Designing a minibinder against a PqqD family protein

The target is a PqqD family protein from Micromonospora.

Target sequence: MTRRVDVTSAVPSVRLDARLRRVGGELIVAGPDHEKAHGREPLTLSYTAEVIFRGIDGSRSLDRISDLVAADFEIPAEEIVDDVVELIDELVHAGVVEYLS

Starting binder: NLLDANSPVFASPSERELFRVFRPGARPYLAARRAGDPELAERKKRRLEFVLDLKANRLARRYPAARPEIYRFQRELLREVD

Modelled complex:
Amino acid sequence: MTRRVDVTSAVPSVRLDARLRRVGGELIVAGPDHEKAHGREPLTLSYTAEVIFRGIDGSRSLDRISDLVAADFEIPAEEIVDDVVELIDELVHAGVVEYLS
Amino acid sequence: NLLDANSPVFASPSERELFRVFRPGARPYLAARRAGDPELAERKKRRLEFVLDLKANRLARRYPAARPEIYRFQRELLREVD
Repeated sequence: MTRRVDVTSAVPSVRLDARLRRVGGELIVAGPDHEKAHGREPLTLSYTAEVIFRGIDGSRSLDRISDLVAADFEIPAEEIVDDVVELIDELVHAGVVEYLS
Repeated sequence: NLLDANSPVFASPSERELFRVFRPGARPYLAARRAGDPELAERKKRRLEFVLDLKANRLARRYPAARPEIYRFQRELLREVD
């Protein structure tokens, strides 16, 4: 079924202890406890993922981030909201992002 | 030239899905170029690149083994409009 408004009303924030590096023009993000074992691995952000990631400022809901990115690229917000949610969930799982609300 | 083909043949379902996003975005971009409107062409190209990358990333997440082929074809498609 459709995503609920309450999921997309959550406010993500980049954790203060996240590790961010730019290597060869690509942004690589990792949580504080990333390890080579079966734990959380660093993520190399694609172009689209980096655009979404830069929308995270600790005050915008997932809906708000989706609206901003969609407006910038002249697409309907409903075309990207699922990808925004999916990326941010991936970043939470990796220990890079946390939800404030 | 994939843009000119009536019935293009794709090596995989992922390539077909990428092309299905690419062609509708490429046509307005190329039309803006032919009209000599560089500001509109730039906006349409940015949009094309964004939506194509979004689709490529979805496909790569769903089909991790096909990731290199997906991104190779994405680059091939963008080369077709340059």

All structures and binding changes described here are computational predictions, not experimental observations.

1. What happens when the starting binder takes L54Q and R58L together? Predicted binding is reduced. In the binder's second helix, L54 rests against target T48, I80 and D83, while R58 forms a salt bridge with D83 and a hydrogen bond to the E79 backbone. The mutant cannot be placed reliably on the target. Losing either the nonpolar packing or the positive charge could be responsible. The starting design remains the incumbent, the best so far and the basis for the next mutant.

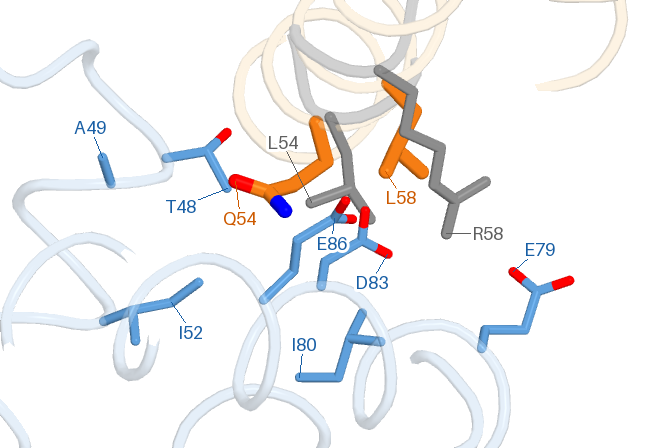
L54Q and R58L are laid onto the earlier pose near target T48, E79, I80 and D83, with old side chains gray, new ones orange and target residues blue. Dashes in these pictures mark polar contacts in a single prediction; a bond that most other predictions lack is treated as absent in the text.

2. How does L54S fare alone? It is predicted to be harmful. Serine is small and polar, and probably cannot cover the surface that leucine meets on target T48, I80 and D83. No dependable binding arrangement emerges, even with binder R58 retained.

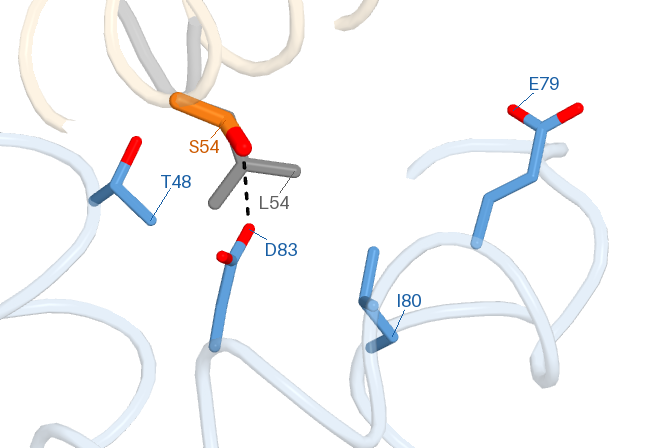
L54S is shown beside target T48, E79, I80 and D83.

3. What does R43W do, earlier in the same helix? The modelled interface deteriorates. Arginine's salt bridge with target E74 gives way to tryptophan lying against that residue. Binder R47 gains a hydrogen bond to the target's F73 backbone, but the new contacts apparently do not repay the lost charge pair.

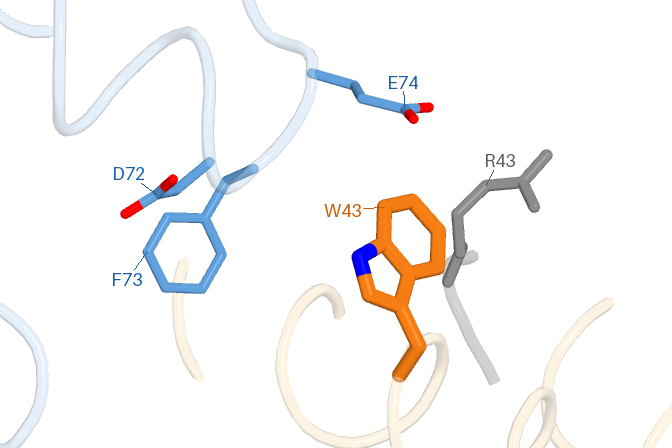
R43W appears with target D72, F73 and E74.

4. What comes of combining K44L with F50M? Predicted binding is greatly reduced, and the binder's placement becomes uncertain. Binder K44 only grazes target E74, whereas F50 sits among target Y47, T48, V51, V69, F73 and I75. Flexible methionine may fill this largely hydrophobic patch less well than an aromatic ring, although the pair does not isolate that effect.

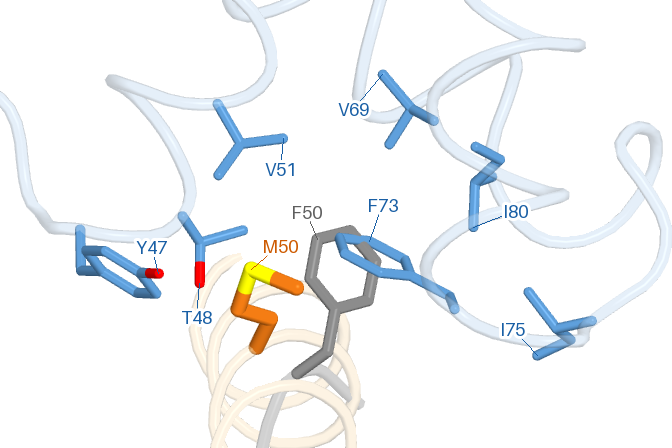
F50M is shown among target Y47, T48, V51, V69, F73 and I75.

5. How does the binder respond to R46I? The substitution is computed to be unfavorable. Binder R46, also in the second helix, makes only glancing contact with target D72 and F73, yet the isoleucine mutant has no trustworthy pose. Such slight contacts do not explain the result.

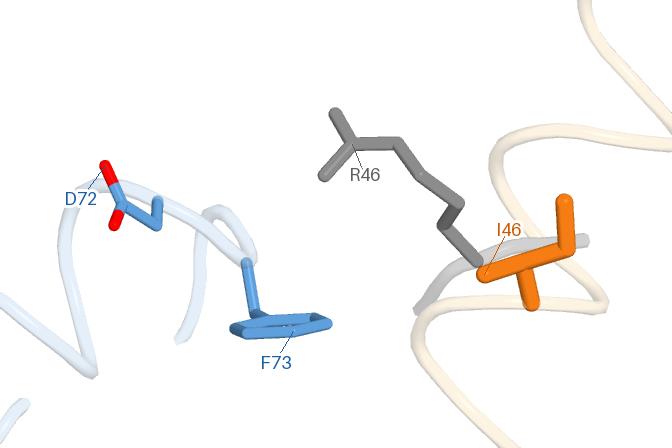
R46I is drawn next to target D72 and F73.

6. What if F50H accompanies L54T? The modelled interface deteriorates sharply. Binder F50 and L54 lie one helical turn apart and together cover a target surface that includes T48, V69, F73, I75 and I80. Both replacements are smaller and more polar, which plausibly explains why no convincing complex forms. Their separate shares are unknown.

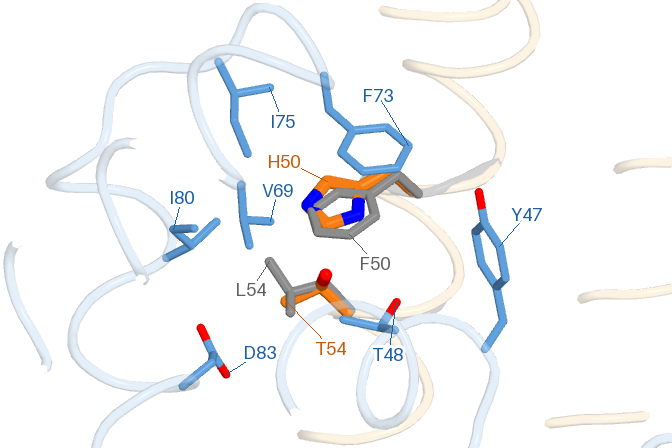
F50H and L54T are laid onto the earlier pose, with target T48, V69, F73, I75 and I80.

7. Does R46M make a difference? Yes, predicted binding is reduced. Methionine keeps a long, flexible side chain where arginine skims target D72 and F73, but the model cannot settle on a pose. Arginine's charge may matter near the acidic D72, though the contacts do not establish this.

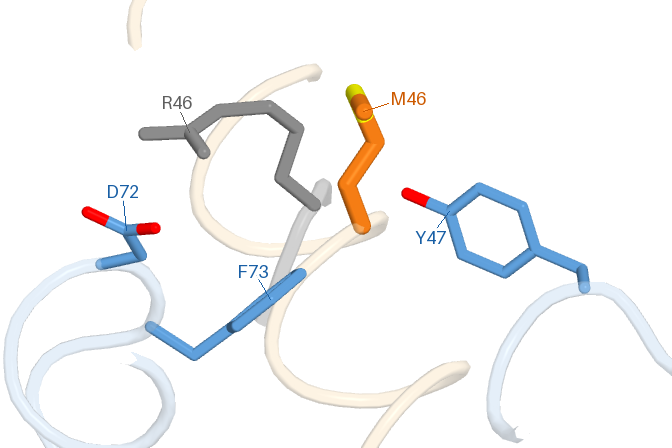
R46M is shown near target Y47, D72 and F73.

8. What is the effect of R46G? It is predicted to be harmful, leaving the docking uncertain. Glycine removes the side chain that approaches target D72 and F73 and may also loosen the helix. Because helix-friendly methionine also does poorly here, loss of something particular to arginine is the simpler inference.

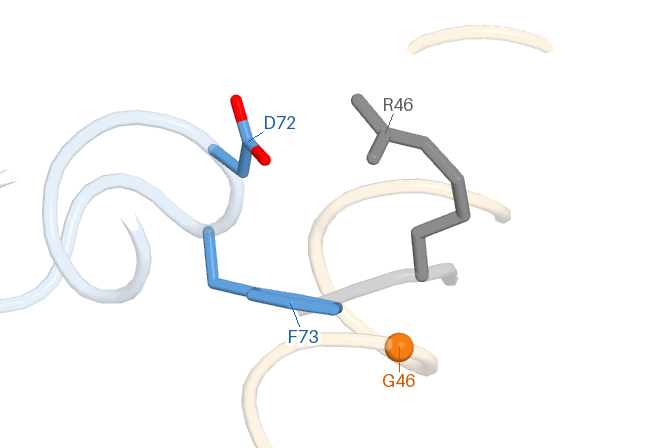
R46G appears opposite target D72 and F73.

9. How does L54V compare with the incumbent? Predicted binding is reduced, and the mutant lacks a reliable pose. Valine is still hydrophobic, but it is shorter and branches close to the backbone. Together with the serine result, this suggests that leucine's reach toward target T48, I80 and D83, or its preference for helices, matters.

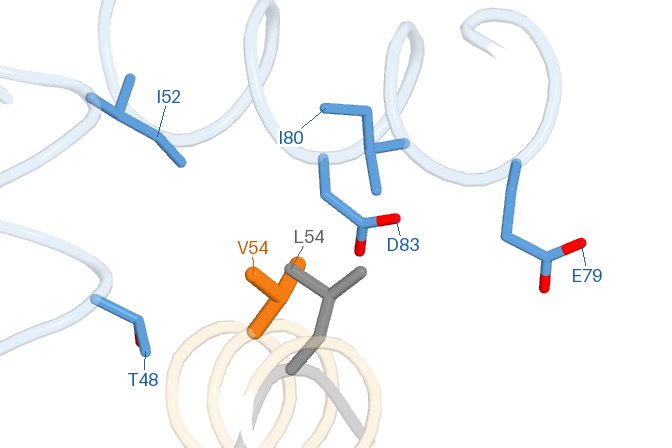
L54V is drawn with target T48, I52, I80 and D83.

10. What follows from R43K? The change is computed to be unfavorable. Lysine preserves the salt bridge to target E74, but other contacts rearrange. Binder V51 gains target I75 and binder R58 gains target E86, while F50 loses target Y47, and D53 and R58 lose hydrogen bonds to the target's backbone. Positive charge alone seems insufficient to replace arginine here.

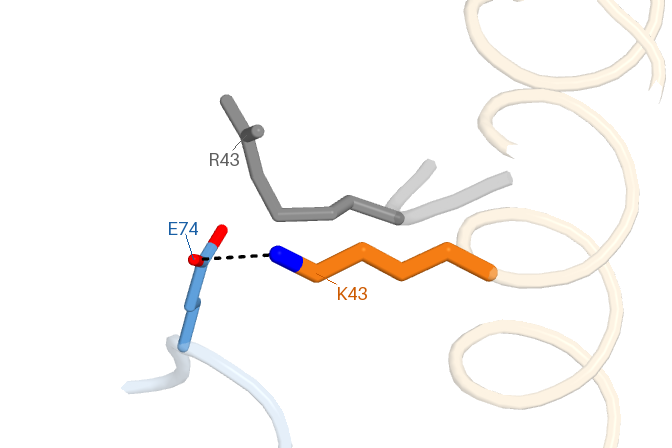
R43K is shown facing target E74.

11. How does F50E affect the complex? The modelled interface deteriorates. Of the target patch around the original ring, glutamate touches only T48 and F73. The binder shifts, picking up some packing on target F73 and I52, but its D53 loses its hydrogen bonds to target T48. A carboxylate is probably costly to bury in such nonpolar surroundings.

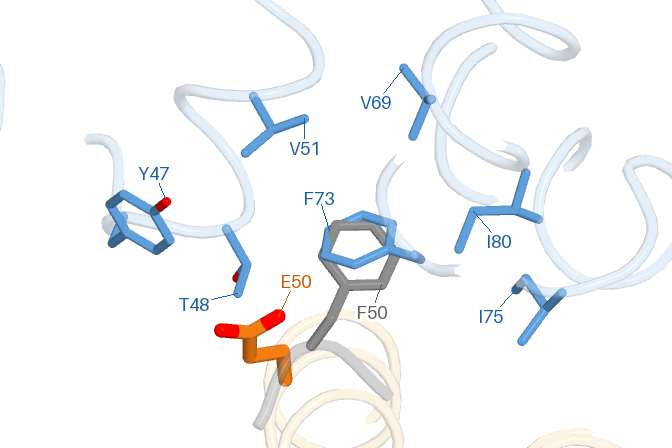
F50E appears among target T48, V69, F73, I75 and I80.

12. What does R47Q do in the second helix? Predicted binding is improved, and this mutant becomes the incumbent. Arginine hydrogen-bonds to the backbone of target E74. Glutamine instead bonds to E74 and the F73 backbone while leaning on F73, so its shorter amide side chain may fit this end of a target helix better. Binder R20 also gains a salt bridge to target E79, and K55 a bond to its backbone. These gains appear to outweigh some lost contacts and the approach of binder E17 to the similarly charged E79.

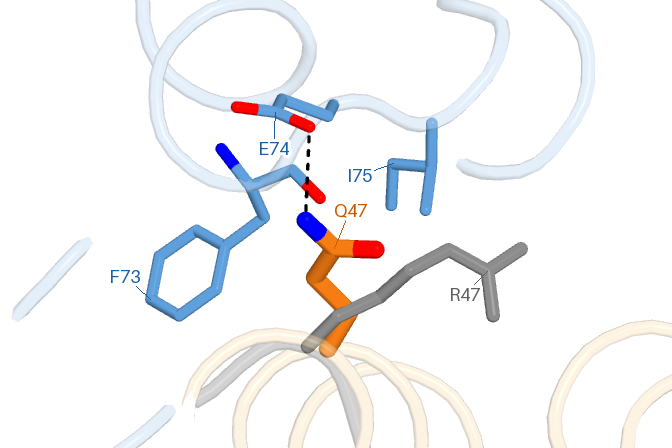
R47Q is shown with target F73, E74 and I75.

13. With Q47 in place, what results from R20E plus R61K? Predicted binding is strongly reduced. In the incumbent, R20 of the binder's first helix pairs with target E79, and R61 of the second with target E90. E20 has no lasting partner, K61 merely brushes target E86 and E90, and binder R46 loses contacts with target D72 and F73. Adding negative charge beside an acidic surface is a plausible cause, but neither substitution is tested alone.

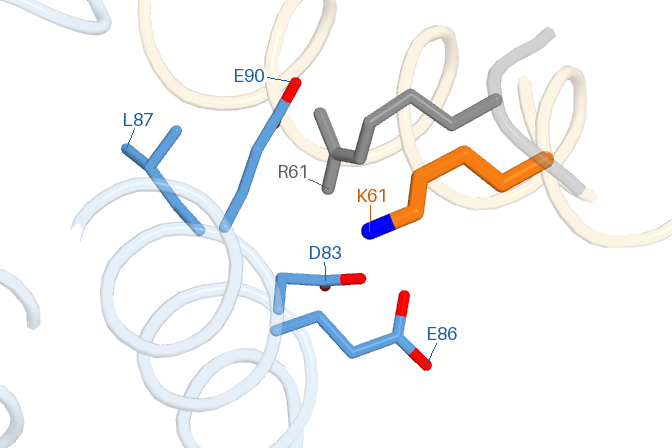
R61K is drawn near target D83, E86, L87 and E90.

14. How does K55L turn out? It is predicted to be harmful. Binder K55 forms salt bridges with target E79 and D83 and bonds to the E79 backbone. Leucine can do neither and finds no stable contact, and binder R20 loses its bridge to E79 too. New polar contacts elsewhere, including binder K44 with target E74, apparently fail to compensate.

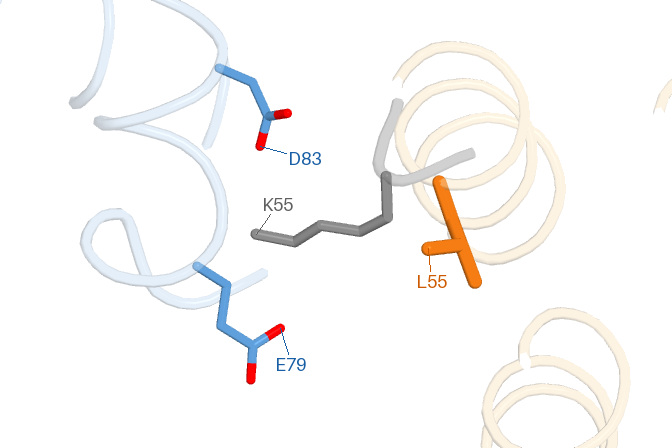
K55L appears beside target E79 and D83.

15. What happens with R61M? The modelled interface improves, giving a new incumbent. Binder position 61 trades a salt bridge with target E90 for packing against L43 on a target strand, a nonpolar partner suited to methionine. The pose shifts: binder R43 moves from target E74 to P76, binder R46 bonds to the target backbone at F73 and E74, and binder R20 releases target E79. The benefit may come from this whole reseating as much as from the new hydrophobic contact.

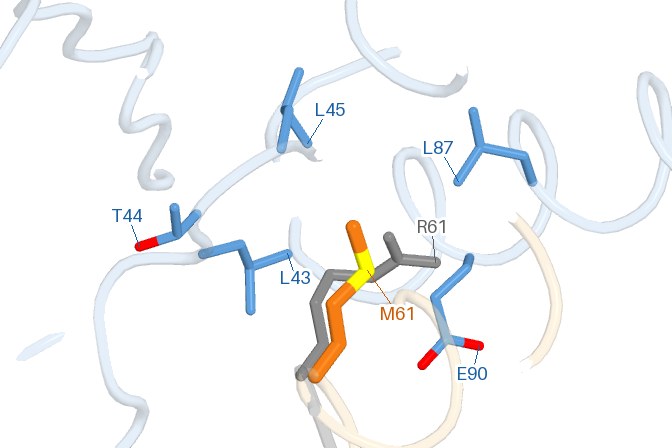
R61M is shown near target L43, L45 and E90, with the old binder laid onto the new pose.

16. Does the neighboring substitution R62Q matter? Predicted binding is essentially unchanged, so the incumbent stays. Binder R62 has a salt bridge with target E90, and glutamine makes no persistent contact in its place. The bridge seems to contribute little, as is common for charge pairs exposed to water.

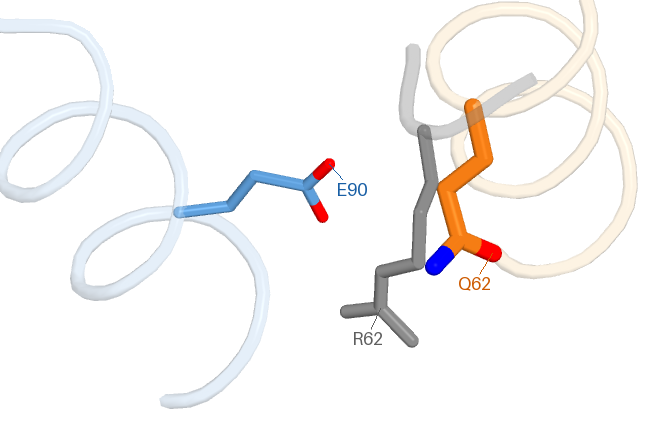
R62Q is drawn with target E90.

17. What do N57H and P64R do together? They are computed to be unfavorable. Binder N57 hydrogen-bonds to the target backbone at T44 and S46, whereas histidine lies against target L45, S46 and A49 without those bonds. Position 64, in the binder's third helix, scarcely reaches target E41 with either residue. Binder R46 also loses its bonds to the target backbone, while Q47 gains such bonds. Losing asparagine's amide is the likelier cause, though it is not isolated.

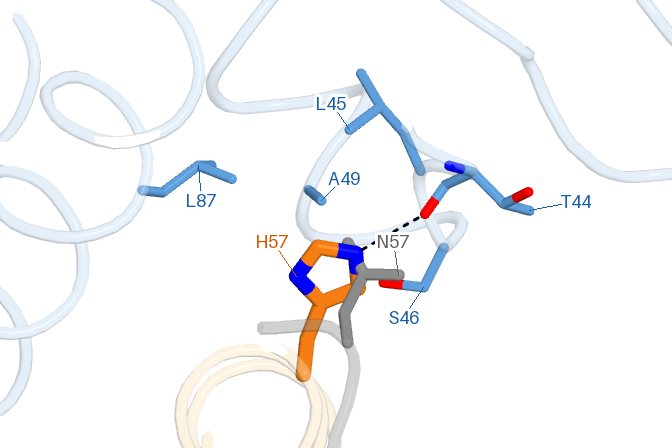
N57H appears with target T44, L45, S46 and A49.

18. How does K44L fare alongside E49R? Predicted binding is improved, and both second-helix substitutions enter the incumbent. Binder K44 only just reaches target E79, and neither E49 nor the two new residues touch the target consistently. Elsewhere, binder Q47 gains packing on target P76 and N57 a hydrogen bond to target S46, while R46 leaves target I75. Direct contacts do not explain the gain; a more positive net charge may suit the acidic target, but neither substitution can be credited alone.

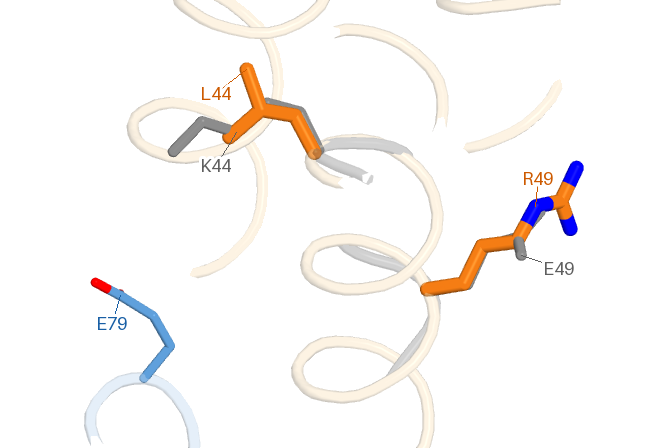
K44L and E49R are shown with target E79.

19. What does V51L do in the binder's second helix? The modelled interface deteriorates, and valine stays. Both side chains rest on target D83. With leucine, binder D53 gains a bond to the target's T48 backbone, but Q47 loses target P76. The extra bulk may nudge the helix, although these small differences offer no firm explanation.

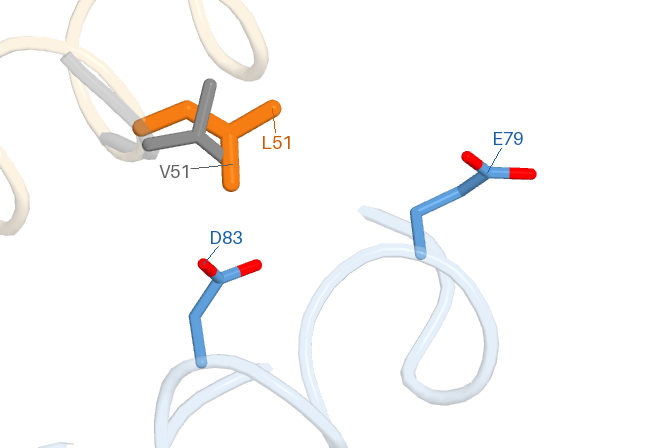
V51L is drawn beside target E79 and D83.

The best design overall is mutant 18, which carries K44L, R47Q, E49R and R61M. Its predicted binding is much improved over the start, and its interface is modelled with confidence.

Final binder: NLLDANSPVFASPSERELFRVFRPGARPYLAARRAGDPELAERLKRQLRFVLDLKANRLAMRYPAARPEIYRFQRELLREVD

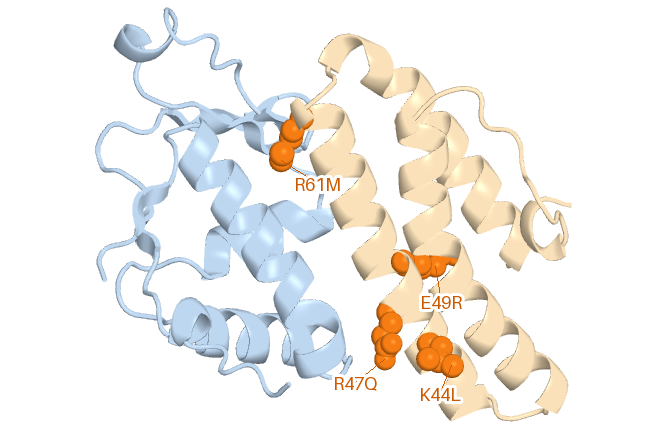
The whole final complex shows the target in pale blue and the binder in pale orange, with side chains that differ from the start as orange spheres.

What does this target want from a binder? The predictions favor one helix with a hydrophobic center flanked by hydrogen bonds. At the center, the binder's aromatic F50 meets target T48, V69, F73, I75 and I80, and its L54 covers target T48, A49, I52 and D83. Beside them, binder D53 bonds to target S46 and T48, and compact V51 is preferred over leucine against target D83.

Toward one end, the predictions favor binder R43 against target P76, R46 bonding to the target's F73 and E74 backbone, and Q47 lying along target I75, P76 and E79. Toward the other, they favor the N57 amide bonding to target T44 and S46, and nonpolar M61 on target L43. Binder R58 pairs with target E86, whereas the bridge from R62 to target E90 appears dispensable. L44 and R49 are favored as a pair, without steady contacts of their own.

The predictions argue against polar or charged residues at binder position 50, shorter or polar ones at 54, and replacing arginine at 43 or 46. They also suggest caution about adding negative charge near the target's acidic residues. Each salt bridge needs judging in its own pose: removing those of K55 is predicted to be harmful in an earlier arrangement, while exchanging that of R61 for hydrophobic packing is predicted to be helpful.